The target was a DUF2064 domain-containing protein from candidate division Zixibacteria, possibly a single domain of it: MKKIEPYAAVTSSVMSGTKNNDTVLAVCIQEVAEDGSELFIGDSFSPEEIKILHHAFVADTIVNILDIKGIDLHLFYGDFPETRKSISTILNYLTKKLKGKRADVLSNGLKVTALSEERWGQKMDAAFKRCFDDGYKHVLFIGSRTPTLKENLIKMALKLLKKSDAVFGPTVEGRYYLIGMSKKYQVELASFDWRSPNIYAEVANAFRERGLSWSEMEIWYAVEHPEDIEYLVRDINQFRLEGDELSAKETEMVLERILNR

The starting binder was a nanobody (VHH): EVQLVESGGGVVQPGGSLRLSCAASGFKFRFHAMSWVRQAPGKGPEWVSSIGSNGRDTLYADSVKGRFTISRDNSKNTLYLQMNSLRPEDTALYYCAKEKLGRPGVLAYSSQGTLVTVSS

Structure prediction before any mutation:
Amino acid sequence: MKKIEPYAAVTSSVMSGTKNNDTVLAVCIQEVAEDGSELFIGDSFSPEEIKILHHAFVADTIVNILDIKGIDLHLFYGDFPETRKSISTILNYLTKKLKGKRADVLSNGLKVTALSEERWGQKMDAAFKRCFDDGYKHVLFIGSRTPTLKENLIKMALKLLKKSDAVFGPTVEGRYYLIGMSKKYQVELASFDWRSPNIYAEVANAFRERGLSWSEMEIWYAVEHPEDIEYLVRDINQFRLEGDELSAKETEMVLERILNR
Amino acid sequence: EVQLVESGGGVVQPGGSLRLSCAASGFKFRFHAMSWVRQAPGKGPEWVSSIGSNGRDTLYADSVKGRFTISRDNSKNTLYLQMNSLRPEDTALYYCAKEKLGRPGVLAYSSQGTLVTVSS
């Protein structure tokens, strides 16, 4: 990679060797096809609307995790021109917008790593390997389409992972919103077809067949289908009723614009 | 531009029934919670009923529970209010409104309404 990243200062501070905890949360940016084929809301939204909405999901996912105490943070993305540009844009935007503790974490505590792997399972394996090679005992992994996934679920995942070989966050559609593994994991995630509608059961069966344990989290969601947009609207409104003005704010702003046209 | 067009009002005797419709256009109706609000002559607006985007989460003001039924058809971008056992105190201009995202309880829009008159 020869390009100069707009967030080089963040990268430099991460290279200072600031591992502070035994646990890391790995966030891997999910890519969106130009026609929205991997985000099954295309009948409801134009490709341009899907792209802008996806950027809001990424931004909010990052913001939601910057305040989590006791967990280090590592952002991964696929090393493709459009993805590099999107991540650079998002991180530069957040660097200018955020203040206080979140700005400090973004500038000083966020590792950002490009991955050459193309398939989701390969990216997952690469992220877990990199984090374990960095010395973490526990690695939690999420994608970037989780703008409503907040600290309480992440901390519960860590609590459960300390007692099992893995922790799984299921969706109602039989997929994952979160996977956590301890250092002793032995299942290659690249061996699965992550587009399978039954991926949760397939991965869980592989752990069972190897005699590995896992703990199951409560059901949550990553945004994939039109029903998830309905859940976003519900949950954003609930956050505001509870006095939380920050969670999913970028998603709120974009949804307000695109849902009113 | 967001448009909500109410219809179905009229004059009816006490105990009668009416069905109100609200045709929605200019926004993605499927993803919005919707409400009916009424305004009687010389009074302020009164919330009547709300329905979630999926059509299942309904709420009613105490004054209309058991008599009014809110529903929606997302394939037709239409909101409905079935009003039964009407009383003179139900006389009002009825309008539909959509909830503003991120501002729960703030109803974002209606411009016209449909008049319901209940009199003997």

Residues are numbered sequentially along each chain, without an antibody scheme. All structures and binding effects described here were predicted by computation, and none was measured.

The site was mostly helical, combining hydrophobic target residues (F45, I229, V233, I236, L255, L259) with many glutamates. The binder's F31 lay against F45, I229 and L259, and its L101 against V233, I236 and L255. Salt bridges joined binder K28 to target E49, R30 to E227 and E230, and K100 to E256. Each candidate was built on and compared with the incumbent, the best design so far.

Replacing G26→M in the binder left the ranking essentially unchanged. Methionine, like glycine, only grazed target N260 and R261, and the starting design remained the incumbent.

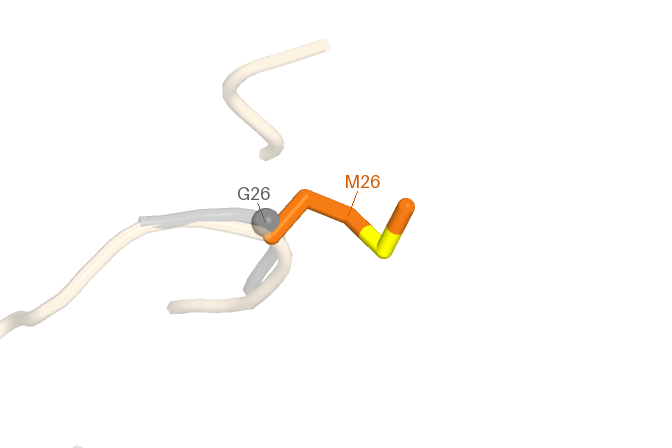
G26→M, with the old side chain gray and the new one orange; target residues, blue in close-ups, are too distant to appear here. In every panel, a dashed line is a polar contact in that particular model; a bond that most other predictions lack is treated as absent in the text.

With P104→A, predicted affinity decreased. Proline had rested against target N237, R240 and L241, whereas this candidate could not be placed reliably. The ring may have supplied both contact surface and loop rigidity.

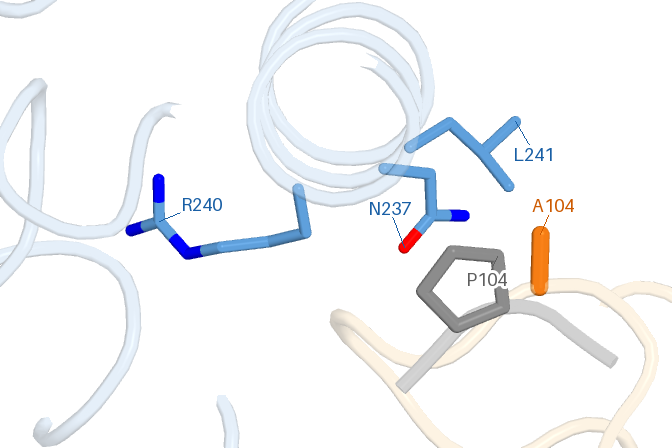
P104→A beside target N237, R240 and L241.

G102→D came out far behind in the prediction. The glycine backbone had hydrogen-bonded to target N237, and no dependable pose emerged for aspartate. A negative charge was plausibly unwelcome near target E252 and E256.

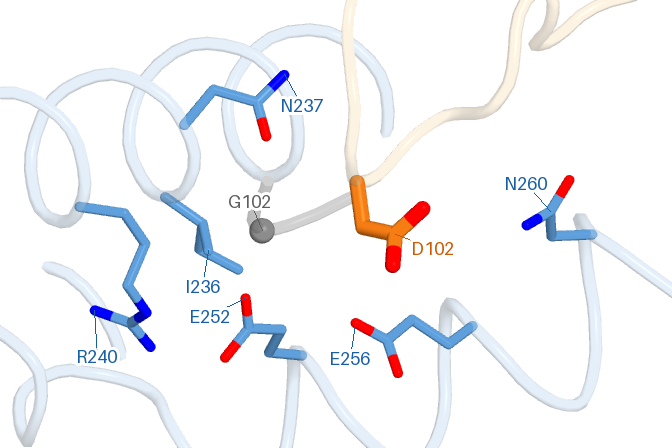
G102→D among target I236, N237, E252 and E256.

The S53→I candidate ranked about level and was not kept. Serine had only brushed target E230, while isoleucine leaned on E230 and V233. Binder P104, however, lost its contact with target R240, which may have offset the added packing.

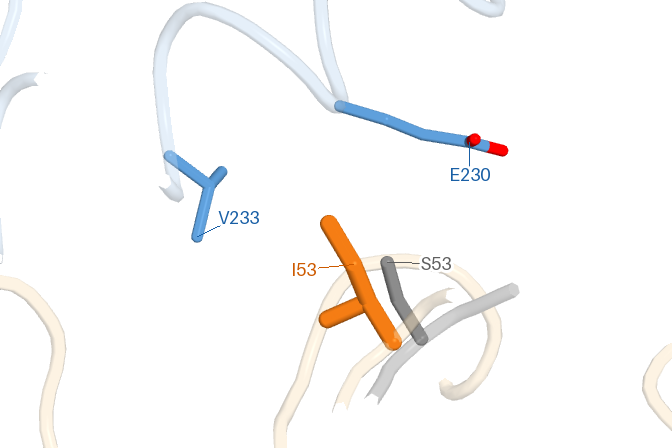
S53→I next to target E230 and V233.

K28→D underperformed badly in silico. Lysine had paired with target E49, lain against F45 and L259, and hydrogen-bonded to the backbone at I258 and L259. The new pose was uncertain, but reversing the charge probably turned attraction to E49 into repulsion.

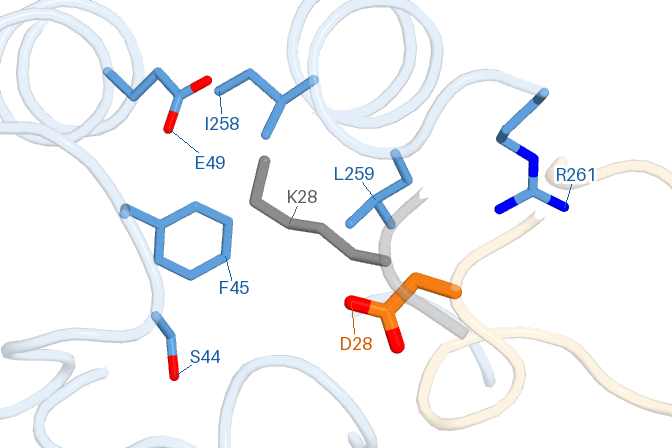
K28→D with target F45, E49, I258 and L259.

The double replacement G102→K/P104→T ranked worse. Both original residues had touched target N237, and the candidate's own contacts could not be established. Losing proline had already been costly, so the result said little about lysine itself.

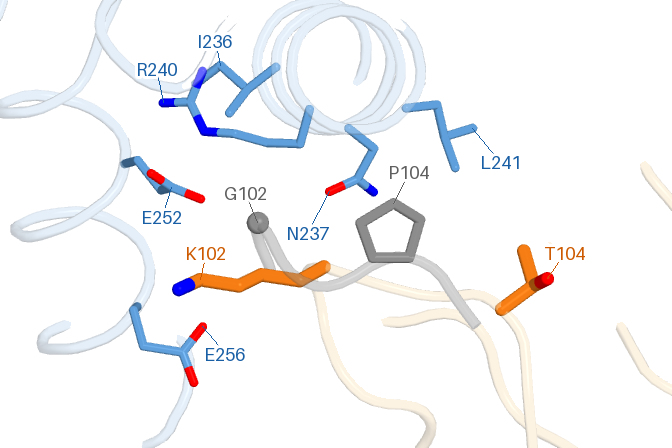
G102→K/P104→T near target N237, R240, E252 and E256.

For G26→Y/F31→T/G102→A, predicted affinity decreased sharply, and no trustworthy pose was obtained. Removing the aromatic ring from target F45, I229 and L259 was a likely cause, although the replacements were not tested separately.

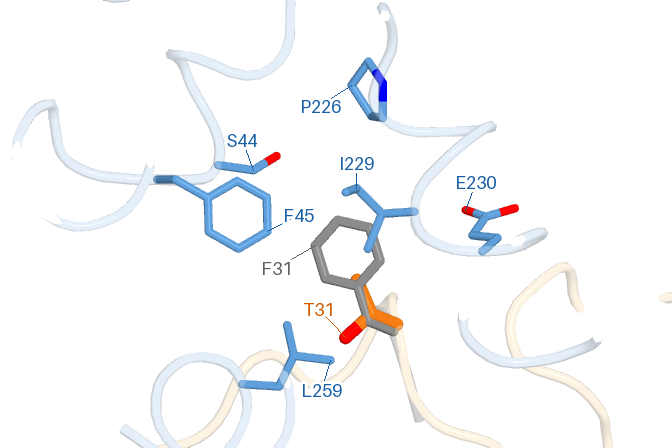
F31→T, laid onto the earlier design's pose, with target F45, P226, I229 and L259.

F27→Y/N54→Y/P104→Y ranked far worse. Binder F27 had contacted target N260, N54 had skimmed E230, and P104 had sat against N237, R240 and L241. With the new arrangement unresolved, crowding by the tyrosines and loss of proline both remained possible explanations.

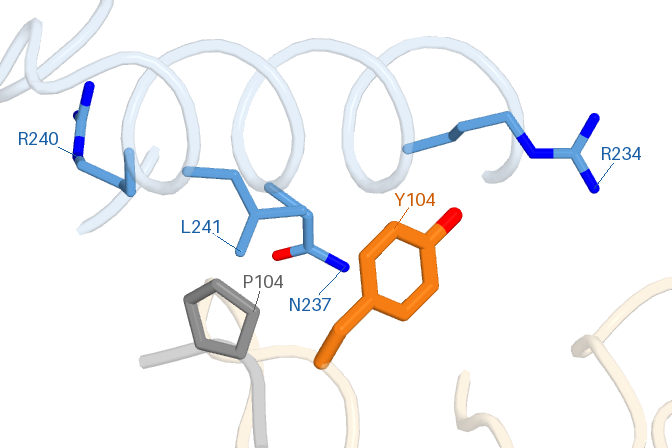
P104→Y alongside target R234, N237, R240 and L241.

The prediction put K28→Q/H32→Y/P104→L far behind, without settling on a pose. Neutral glutamine could not keep the salt bridge to target E49, but the candidate also gave up proline and altered the histidine lying on target L259. Any of these could have contributed.

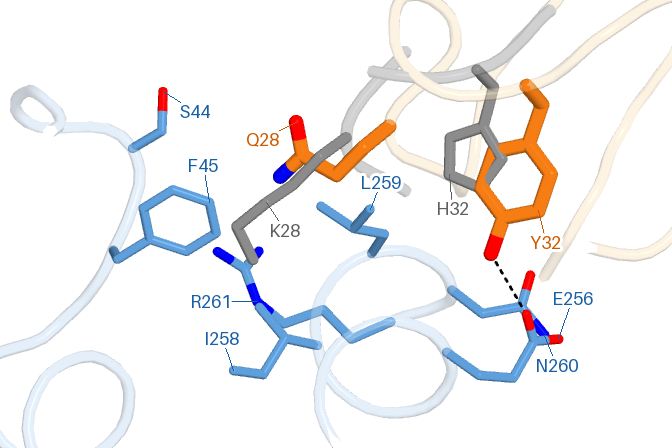
K28→Q/H32→Y with target F45, I258, L259 and N260.

G102→F outperformed the incumbent in silico and took its place. Where glycine had offered a backbone hydrogen bond, phenylalanine spread across target V233, I236, L255, E252 and E256. Its neighbor L101 left I236 and E252 and took over the backbone bond to N237. Binder H32 gained packing and a hydrogen bond with target N260, while K100 lost its salt bridge to E256. Covering this hydrophobic patch with an uncharged ring apparently outweighed the lost ion pair.

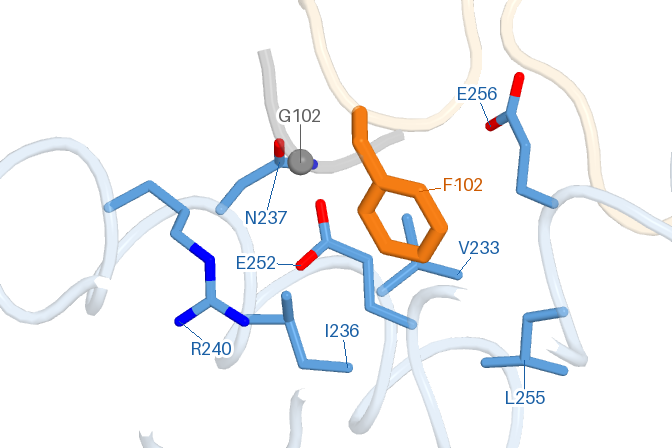
G102→F amid target V233, I236, E252, L255 and E256.

On that new background, F31→S ranked far worse. Phenylalanine had nestled among target S44, F45, P226, I229 and L259. The serine candidate had no reliable placement, but a small polar side chain presumably could not cover that largely nonpolar surface.

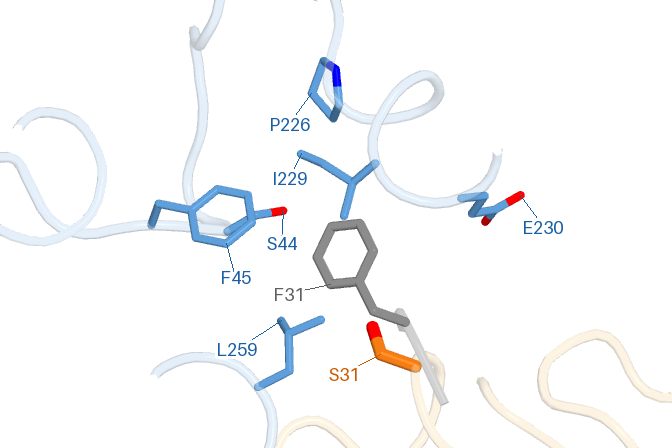
F31→S facing target F45, P226, I229 and L259.

Predicted affinity decreased steeply with R30→Y/F31→I/K98→L, and the pose was left in doubt. The replacements removed the charge that paired with target E227 and E230, the ring beside F45, and the amine available to bond with N260. Their individual costs could not be separated.

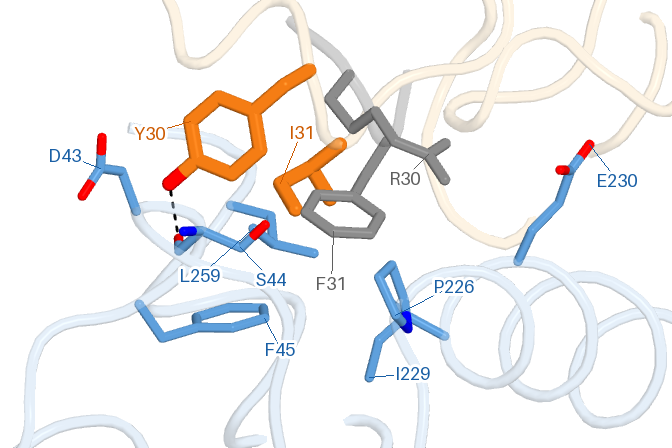
R30→Y/F31→I near target F45, P226, I229 and E230.

F31→Y/H32→F/G52→S came out ahead in the prediction and became the incumbent. Y31 preserved aromatic packing on target F45, I229 and L259 and added a hydrogen bond to the P226 backbone. F32 stayed against L259 and N260, though without histidine's hydrogen bond, and binder position 52 made no lasting contact either way. The new bond or a more hydrophobic partner for L259 may have helped, but no single replacement could be credited.

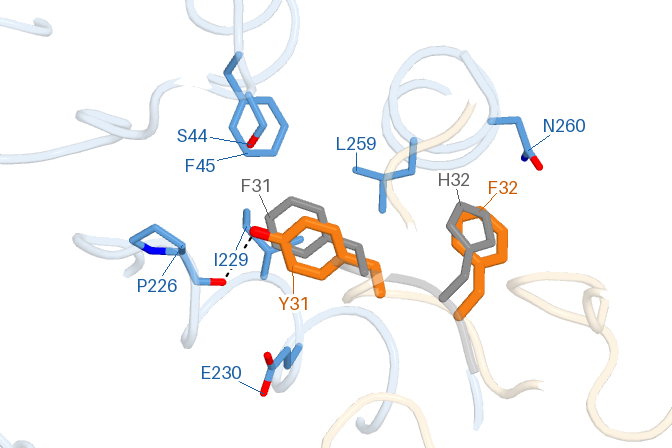
F31→Y/H32→F with target F45, P226, L259 and N260.

K28→R/Y31→F performed about as well as the incumbent in silico and was set aside. Arginine retained the salt bridge to target E49 and bonded to the backbone of S44 instead of I258. Phenylalanine kept the packing but lost the bond to P226. Either the tyrosine hydroxyl mattered little or the two replacements offset each other.

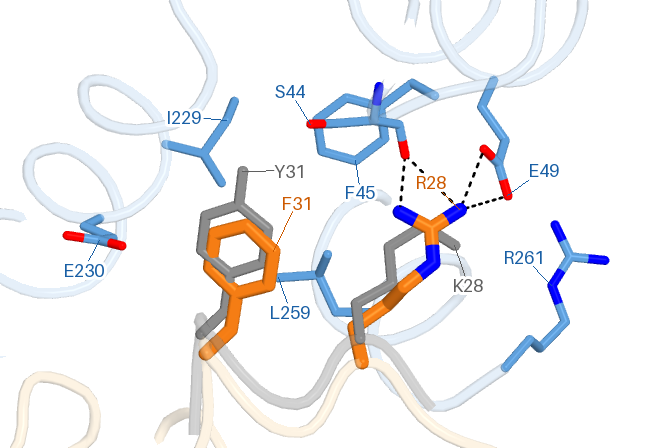
K28→R/Y31→F beside target S44, F45, E49 and I229.

With A33→S/A108→D, predicted affinity increased, and both replacements were carried forward. Neither alanine had engaged the target consistently, nor did S33, and D108 only just reached target N260. The contacts did not explain this gain.

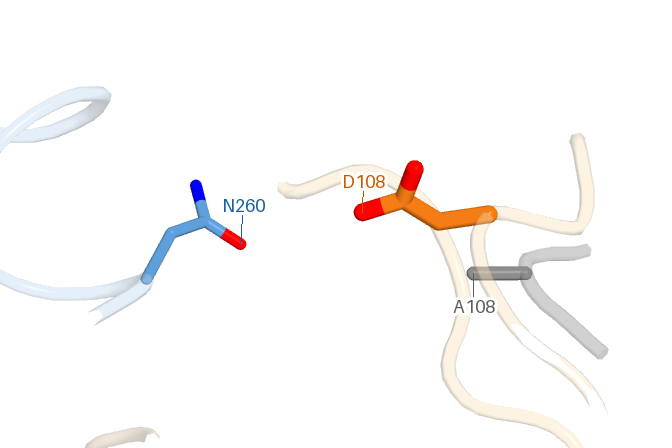
A108→D near target N260.

K28→R/R30→E/Y31→F ranked worse, so the incumbent stood. Binder R30 had formed a salt bridge with target E230, which glutamate scarcely touched. R28 lacked the contacts with target E49 and F45, and F31 lacked the bond to P226. Because K28→R/Y31→F had been neutral on the previous incumbent, charge reversal at position 30 was the likeliest cause.

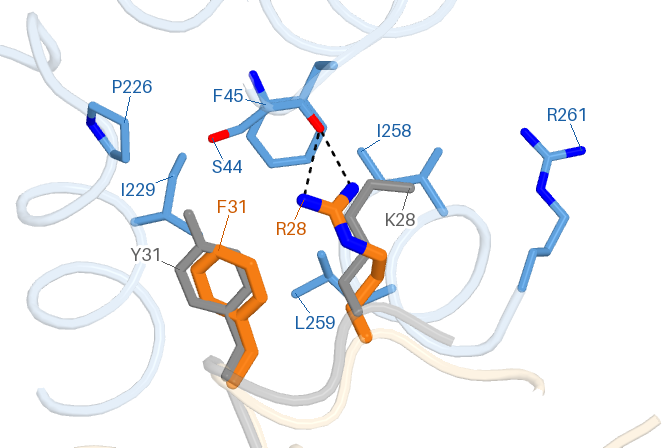
K28→R/Y31→F with target S44, F45, P226 and L259.

The best design overall carried F31→Y/H32→F/A33→S/G52→S/G102→F/A108→D and ranked far better than the start, with a confidently predicted interface. Its sequence was: EVQLVESGGGVVQPGGSLRLSCAASGFKFRYFSMSWVRQAPGKGPEWVSSISSNGRDTLYADSVKGRFTISRDNSKNTLYLQMNSLRPEDTALYYCAKEKLFRPGVLDYSSQGTLVTVSS

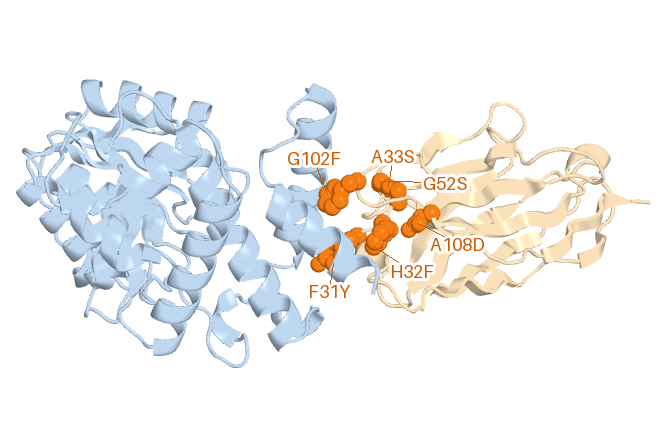
The whole final complex, with the target pale blue, the binder pale orange and side chains that differ from the start as orange spheres.

Taken together, the predictions favored a binder that covered this target's hydrophobic patches and met the nearby glutamates with positive charge. Binder position 31 called for an aromatic ring, tyrosine or phenylalanine, against target F45, I229 and L259. Phenylalanine suited position 102, where it joined L101 over the patch formed by target V233, I236 and L255. Lysine at 28, or possibly arginine, complemented target E49, and arginine at 30 complemented E230.

Around that core, the favored design kept P104 against target N237, with F27, F32 and K98 meeting N260. It also carried S33, S52 and D108, whose separate contributions remained unclear. The predictions argued against acidic residues at binder positions 28 and 102, and probably 30, and against small polar residues at 31. Every candidate that gave up P104 also ranked worse, while extra bulk at 26 or 53 alone brought no predicted benefit.